User: The target is a putative Se/S carrier protein-like domain-containing protein: MDEWMDDWMLIAFDSTQQALRAEMLLEFAEIEIDLFPTPKEITAGCALCIQFPKEDLARVQQIIRKEFVEIRGLYFKTEDSYDNILM

The starting binder is this nanobody: ELQLVESGGGLVQAGGSLTVSCAASGFRRFPRNMGWSRQAPGKERELVAAIIFRDIINYADTVKGRFTISRDNAKNTLYLQMNSLKPEDTAMYYCAKVSFLNPGEASYWGQGTQVTVSG

Co-folded model of the target and the binder:
């Protein structure tokens, strides 16, 4: 029932279109991802998020910047919470 | 590489039951969005069942009530229990990592396992 792995990062989106666009871009780059509803701890409602391995962080950030993907934020899990990182 | 390998297919009499399995290997995490599709001779591949997110389950109308999808995250394995099998269920059954919003679309496919229902 874990929504989340210790060594995975999470991209949260406010736009479903941007989430699907990011999914396509990251899968094309052969980055292992999962897309699902964003945890309530980050946002309420029907927002979507993508998780990916922490080791791919630099590649993911490059794609987000290069393709101008609009995101809510990029997060990692600590023991008890989700911490946002600056892009 | 990332691999999905189906097993458990075979020949079964109409009215019978069969379970097919899909082992995932090479994935760092067993994907949340998984499903089964099938392709009968001369027909297009069709979604049979999907389990997405945590436990949201979708079935094709033609199998609803007869088939059960389930997963074992500790074993990285997806299952399809097929009961009350009909000759029309004869097809190659494919395991897939599916899209959350459109489970008929997949980013990874297995090679398939043949299920043949006679009688």
């Amino acid at each position: 029932m874990d929504e989340w792995m210790d060594d995975w990062m999470l991209i949260a989106f406010d736009s479903t279109q941007q989430a699907l666009r990011a999914e396509m871009l990251l899968e094309f780059a052969e980055i292992e991802i999962d897309l699902f509803p964003t945890p309530k701890e980050i946002t309420a409602g029907c927002a979507l998020c993508i998780q990916f391995p922490k080791e791919d962080l630099a590649r993911v950030q490059q794609i987000i910047r290069k393709e101008f993907v609009e995101i809510r934020g990029l997060y990692f899990k600590t023991e008890d919470s989700y911490d946002n990182i600056l892009m | 590489e990332l691999q999905l390998v189906e097993s458990g297919g075979g020949l079964v009499q109409a009215g019978g039951s069969l379970t097919v399995s899909c082992a995932a290997s090479g994935f760092r995490r067993f994907p949340r969005n998984m499903g089964w599709s099938r392709q009968a001779p001369g027909k297009e591949r069709e979604l049979v069942a999907a389990i997405i997110f945590r436990d949201i389950i979708n079935y094709a109308d033609t199998v609803k009530g007869r088939f059960t999808i389930s997963r074992d995250n500790a074993k990285n394995t997806l299952y399809l229990q097929m009961n009350s099998l009909k000759p029309e269920d004869t097809a190659m059954y494919y395991c897939a990592k599916v899209s959350f919003l459109n489970p008929g679309e997949a980013s990874y496919w297995g090679q398939g396992t043949q299920v043949t229902v006679s009688g």

Where does it sit?

Model: It lies along the target's strand from D34 to P37 and reaches a helix bearing L20, E23 and E27. The site mixes acidic and hydrophobic side chains. Binder R28, R32, R54 and K97 form salt bridges, while binder F53, F100 and L101 cover nonpolar surface. Numbering is sequential along each chain rather than by an antibody scheme. All structures and binding effects here are predictions, and experiments might show otherwise.

User: Call the best design so far the template. Predicted gain, loss or no change from F27K with F53L?

Model: A predicted loss. In the template, binder F27 in CDR1 rests against target E32, and binder F53 in CDR2 against target E3, F36 and P37. Leucine may cover that patch less well than a flat ring, but the variant has no reliable pose, and either change could be responsible.

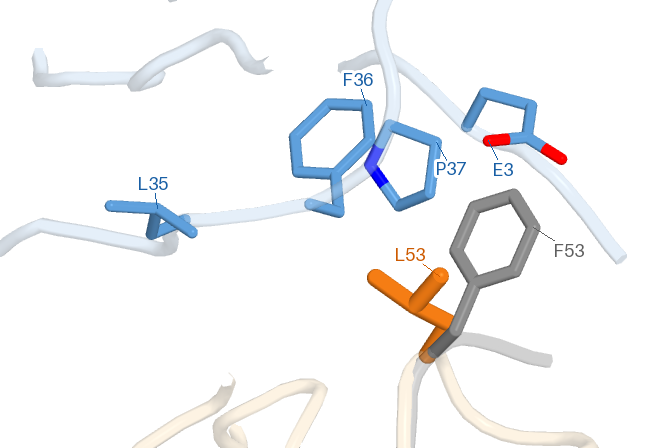
F53L is overlaid on the template's pose near target E3, F36 and P37, with the old side chain gray, the new one orange and target residues blue. Dashes in these pictures mark polar contacts in a single prediction; a bond that most other predictions lack is treated as absent in the text.

User: Do G26A and R29W reduce the binder's predicted affinity?

Model: No, they leave predicted affinity about as it is, so the template stays. Binder position 26 only grazes target E32 either way. Binder R29 touches target M5 and W8 and hydrogen-bonds to E32 and Q51, whereas tryptophan lies against target I33, D34, Q51 and F52 and bonds to D34. Binder R28 loses its hold on target E32, while binder E1 gains a backbone bond there but approaches the like charge of target E30. These trades may cancel.

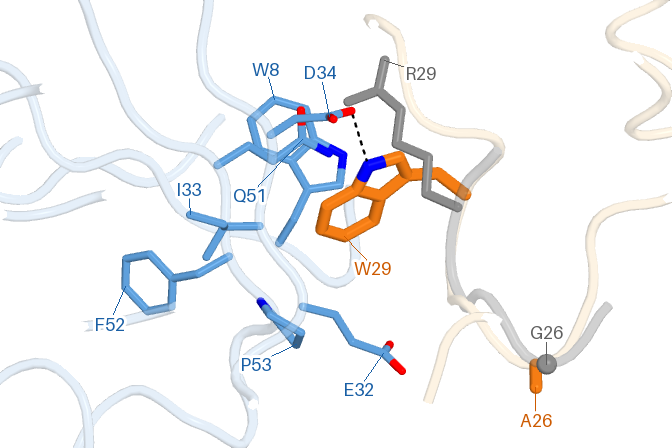
R29W and G26A are shown with target W8, E32, D34 and Q51.

User: Do R29F, N33Y and K97Y weaken or strengthen the modelled grip?

Model: They weaken the modelled grip. Besides replacing R29, they remove binder N33, which bonds to the backbone of target L35, and binder K97, which pairs with target E27 and bonds to the I33 backbone. Bulky rings may fit these polar sites poorly, though the variant cannot be placed with confidence.

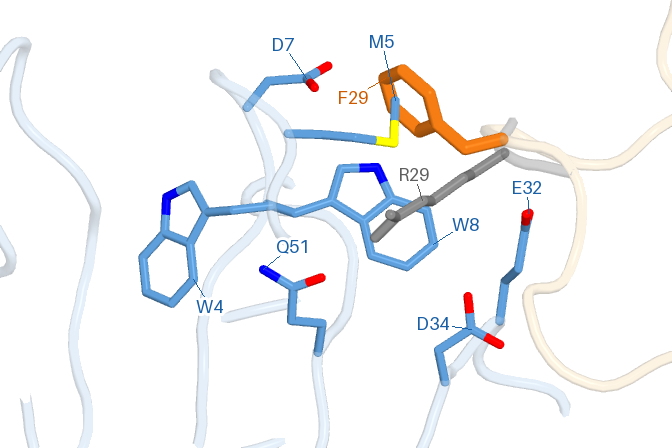
R29F is overlaid on the template's pose near target M5, W8, E32 and Q51.

User: Would the R29V, F53I, S99D variant be expected to bind weaker than the template, or stronger?

Model: Weaker, by prediction, and its pose is uncertain. It gives up the long R29 side chain and the F53 ring. Binder S99 in CDR3 skims target E23, so aspartate there could add charge repulsion.

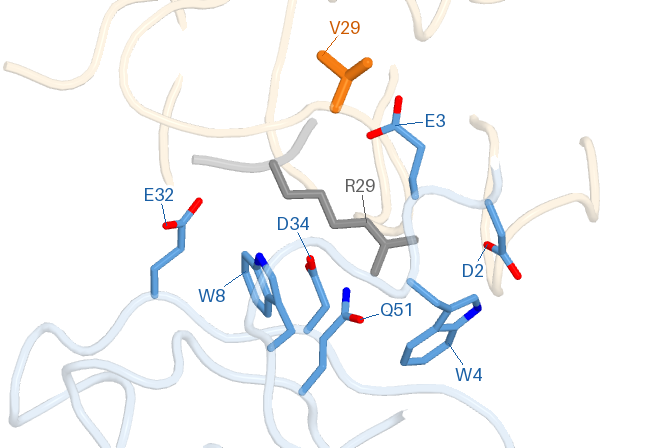
R29V is shown with target W8, E32, D34 and Q51.

User: Is predicted binding better after R32T and S99L, or not?

Model: Better, yes, in the prediction, and this becomes the template. Binder R32 has a salt bridge to target D34 and hydrogen bonds to E3 and Q51. Threonine gives these up but keeps the backbone bond to D34 and contact with F36, and its hydroxyl bonds to D34. Binder L99 settles against target E23 and F28, on a helix that serine hardly reaches, and binder F53 adds target L35 and L48. The extra packing may outweigh the lost salt bridge, though neither change is tested alone.

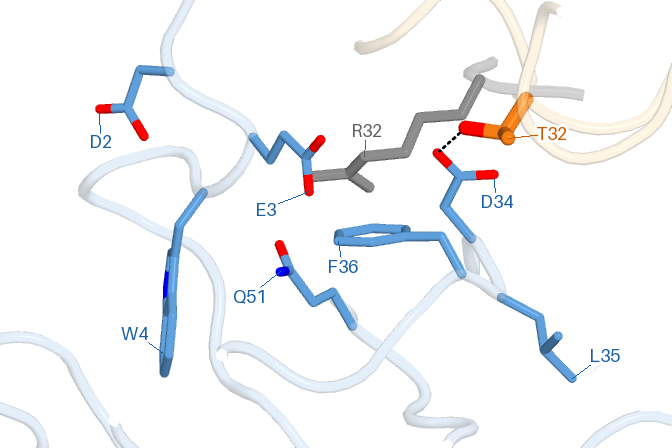
R32T is shown with target E3, D34, F36 and Q51.

User: True or false: F27Y, L99V and Y108R would boost computed affinity.

Model: False; computed affinity goes down. In the template, binder F27 meets target E32, binder L99 meets target E23 and F28, and binder Y108 brushes target E27 and E30. Valine may be too short to reach the helix, but there is no dependable pose to confirm it.

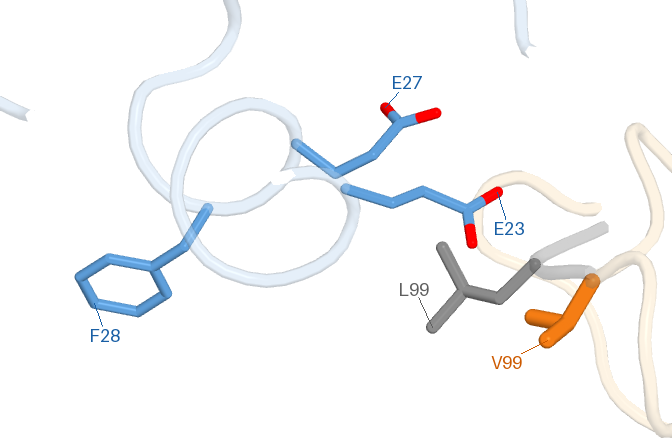
L99V is shown with target E23, E27 and F28.

User: Predicted gain, loss or no change from F53H with A106I?

Model: A large predicted loss. Binder F53 covers target L35, F36, P37 and L48, while binder A106 has no lasting contact. Histidine is smaller and more polar, so it plausibly suits that hydrophobic patch less. With the variant's placement unresolved, an effect of A106I on CDR3 remains possible.

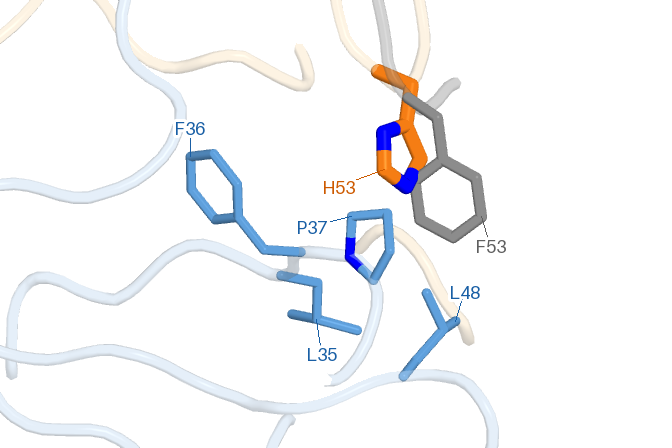
F53H is shown with target L35, F36, P37 and L48.

User: Do L99G and F100R reduce the expected affinity?

Model: Yes, expected affinity falls sharply, and no clear pose emerges. Glycine removes the side chain that meets target E23 and F28 and may loosen the loop. Binder F100 lies on target L35 and L48, where arginine's charge would probably be costly to bury.

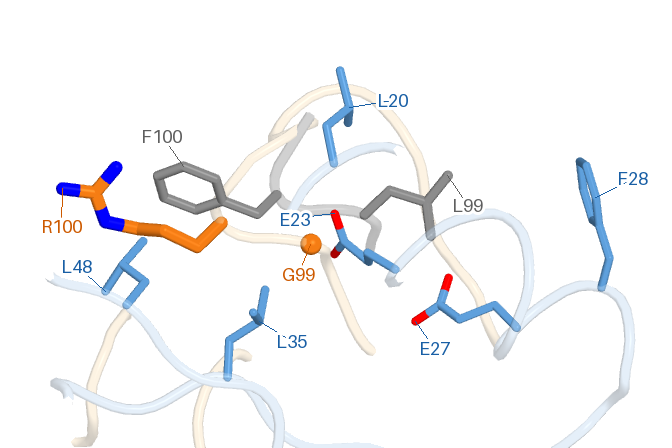
F100R and L99G are shown with target E23, F28, L35 and L48.

User: Do F100L and L101S weaken or strengthen the modelled grip?

Model: They strengthen the modelled grip, and both enter the template. Binder L100 keeps the backbone bond to target E23 and contact with L35, but lets go of L48. Binder F53 loses target L35. Binder S101 still touches target L20 and adds backbone and side-chain hydrogen bonds to E23. Supplying that carboxylate with donors may more than repay the lost packing.

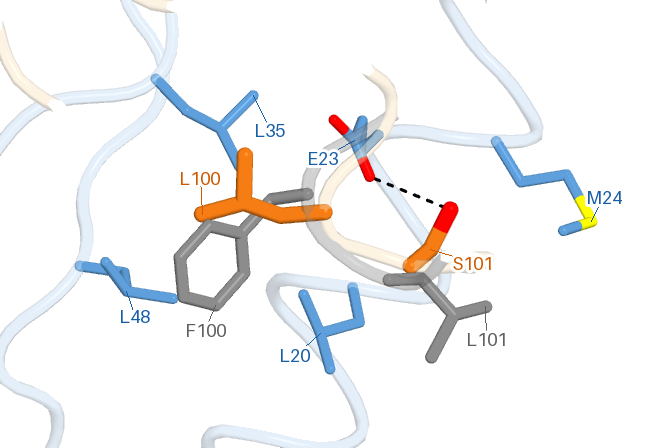
F100L and L101S are shown with target L20, E23, L35 and L48.

User: Would the P31I, T32S, L100R variant be expected to bind weaker or stronger?

Model: Far weaker, by prediction, with no trustworthy pose. Binder P31 scarcely meets target D34 but may shape CDR1, and serine could in principle keep the bonds from binder T32 to D34. Arginine at binder position 100 again accompanies a large drop, suggesting that charge is unwelcome beside target L35.

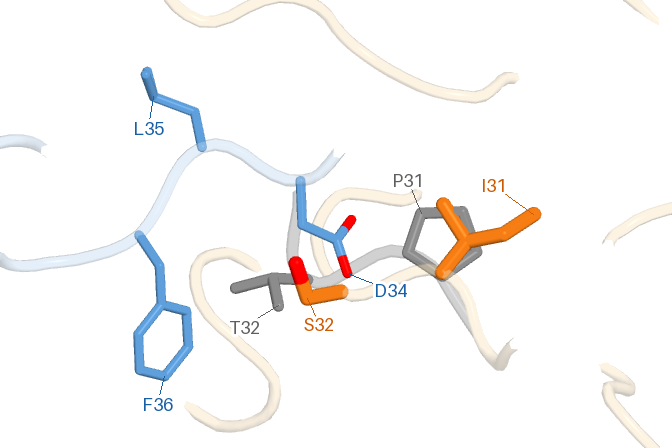
T32S and P31I are shown with target D34, L35 and F36.

User: Is predicted binding better after F53G and S101L, or not?

Model: It is predicted to be much worse. Glycine abandons the ring's contacts with target F36, P37 and L48. Binder L101 still touches target L20 but lacks serine's bonds to E23. Binder L100 picks up target L48, apparently too little to offset losses in two loops.

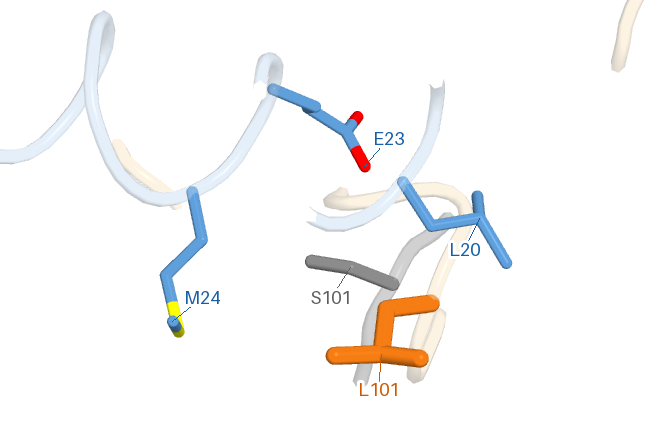
S101L is shown with target L20, E23 and M24.

User: True or false: R54K, S101N and Y108P would boost computed affinity.

Model: False; computed affinity stays about level, and the template is unchanged. Binder N101 preserves serine's bonds to target E23 and contact with L20, and adds M24, so another small polar residue seems acceptable. Binder R54 and Y108 are marginal contacts to begin with; lysine stays marginal and proline has no lasting contact. Nearby, binder S107 loses its hold on target E27.

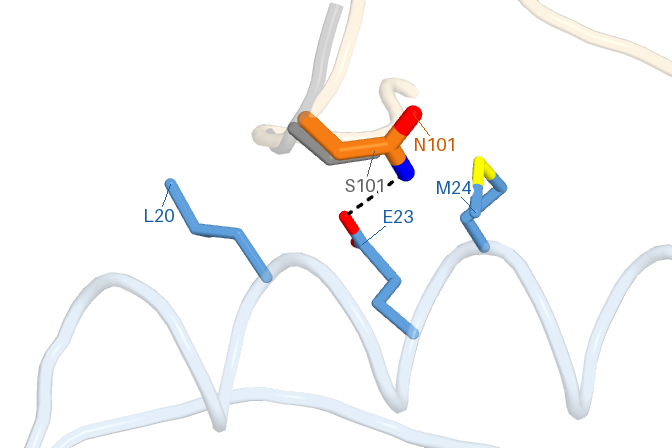
S101N is shown with target L20, E23 and M24.

User: Predicted gain, loss or no change from R28Y with S101R?

Model: A large predicted loss. Binder R28 forms salt bridges with target D7 and E55, which tyrosine cannot replace. Arginine may also be too large where binder S101 sits against target L20 and E23. Both explanations are tentative, since the variant has no settled pose.

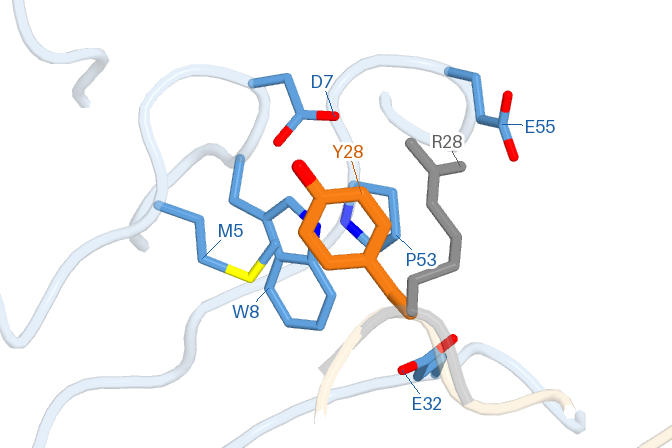
R28Y is overlaid on the template's pose near target D7, E32, P53 and E55.

User: Do R29S, E105R and S107M reduce the expected affinity?

Model: No, they raise expected affinity, and all three join the template. Binder S29 keeps contact with target W8 and the backbone bond to E32, shedding arginine's links to E3, M5, D34 and Q51. Binder R105 reaches target F28, where glutamate has no lasting contact. Binder M107 loses serine's bond to target E27, and binder R28 loses its bridge to target D7. So many losses leave the gain poorly explained by contacts, though removing the negative charge at 105 near an acidic surface may help.

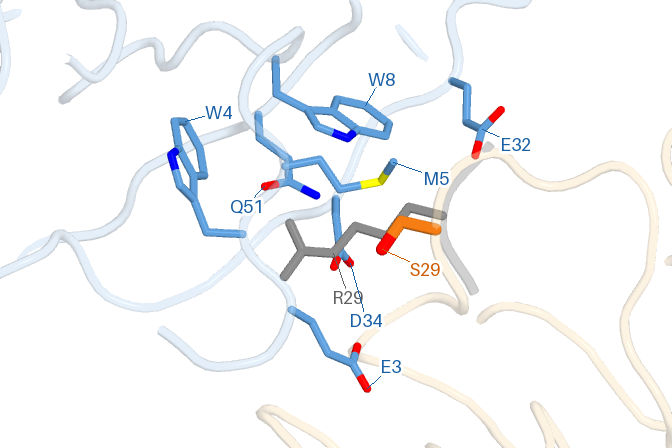
R29S is shown with target M5, W8, E32, D34 and Q51.

User: Do F27P, R28K and K97R weaken or strengthen the modelled grip?

Model: They weaken the modelled grip. Binder R28 pairs with target E55 and lies against W8, E32 and P53, whereas lysine pairs with D34, beside M5 and W8. Binder position 27 stays peripheral, but S29 loses target W8 and E32. Binder R97 keeps the bridge to target E27 and the bond to I33, so a rearranged CDR1 seems the likelier cause.

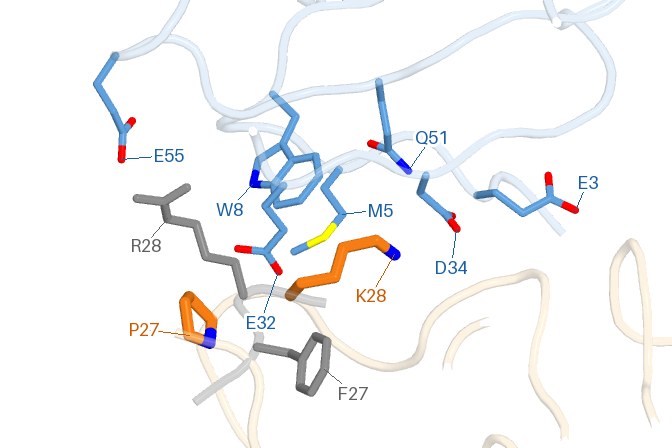
R28K and F27P are shown with target M5, W8, E32, D34 and E55.

User: Would the T32Y, R54L, L99N variant be expected to bind weaker or stronger?

Model: Weaker, by prediction. Binder Y32 rests on target D34 and F36 and keeps the backbone bond, but loses threonine's side-chain bond to D34. Binder N99 retains target E27 but loses leucine's contact with E23, while R54L removes only a faint touch on target E3. Binder S29 again loses target W8 and E32, perhaps because tyrosine displaces CDR1.

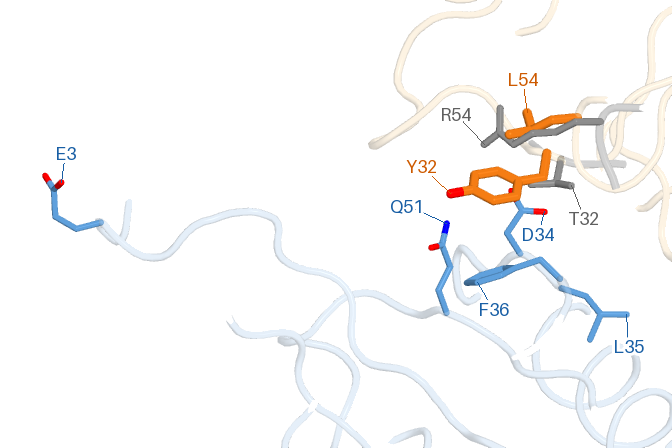
T32Y and R54L are shown with target E3, D34 and F36.

User: Which design comes out best overall?

Model: The template carrying R29S, R32T, S99L, F100L, L101S, E105R and S107M: ELQLVESGGGLVQAGGSLTVSCAASGFRSFPTNMGWSRQAPGKERELVAAIIFRDIINYADTVKGRFTISRDNAKNTLYLQMNSLKPEDTAMYYCAKVLLSNPGRAMYWGQGTQVTVSG

It is predicted to bind far better than the starting design, with moderate confidence in the modelled interface.

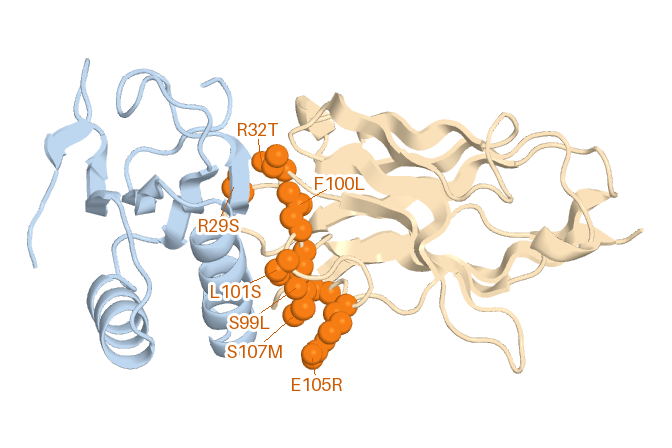
The final complex shows the target in pale blue and the binder in pale orange, with side chains that differ from the start as orange spheres.

User: What does this target want from a binder?

Model: The predictions favor hydrogen bonds along target residues 32 to 35, made by the backbones of binder R28 and S29 and by binder T32, N33 and K97. Salt bridges flank these, from binder R28 to target E55 and from binder K97 to target E27. They also favor phenylalanine at binder 53 over target F36, P37 and L48, leucine at 99 against the helix, a hydrophobic residue at 100 beside target L35, and a small donor such as serine or asparagine at 101 for target E23.

Because the changes come in groups, each preference is an inference. The predictions argue against smaller or more polar residues at binder 53 and 99, arginine at 100, replacing R28 or T32, and changes that pull CDR1 away from target W8 and E32.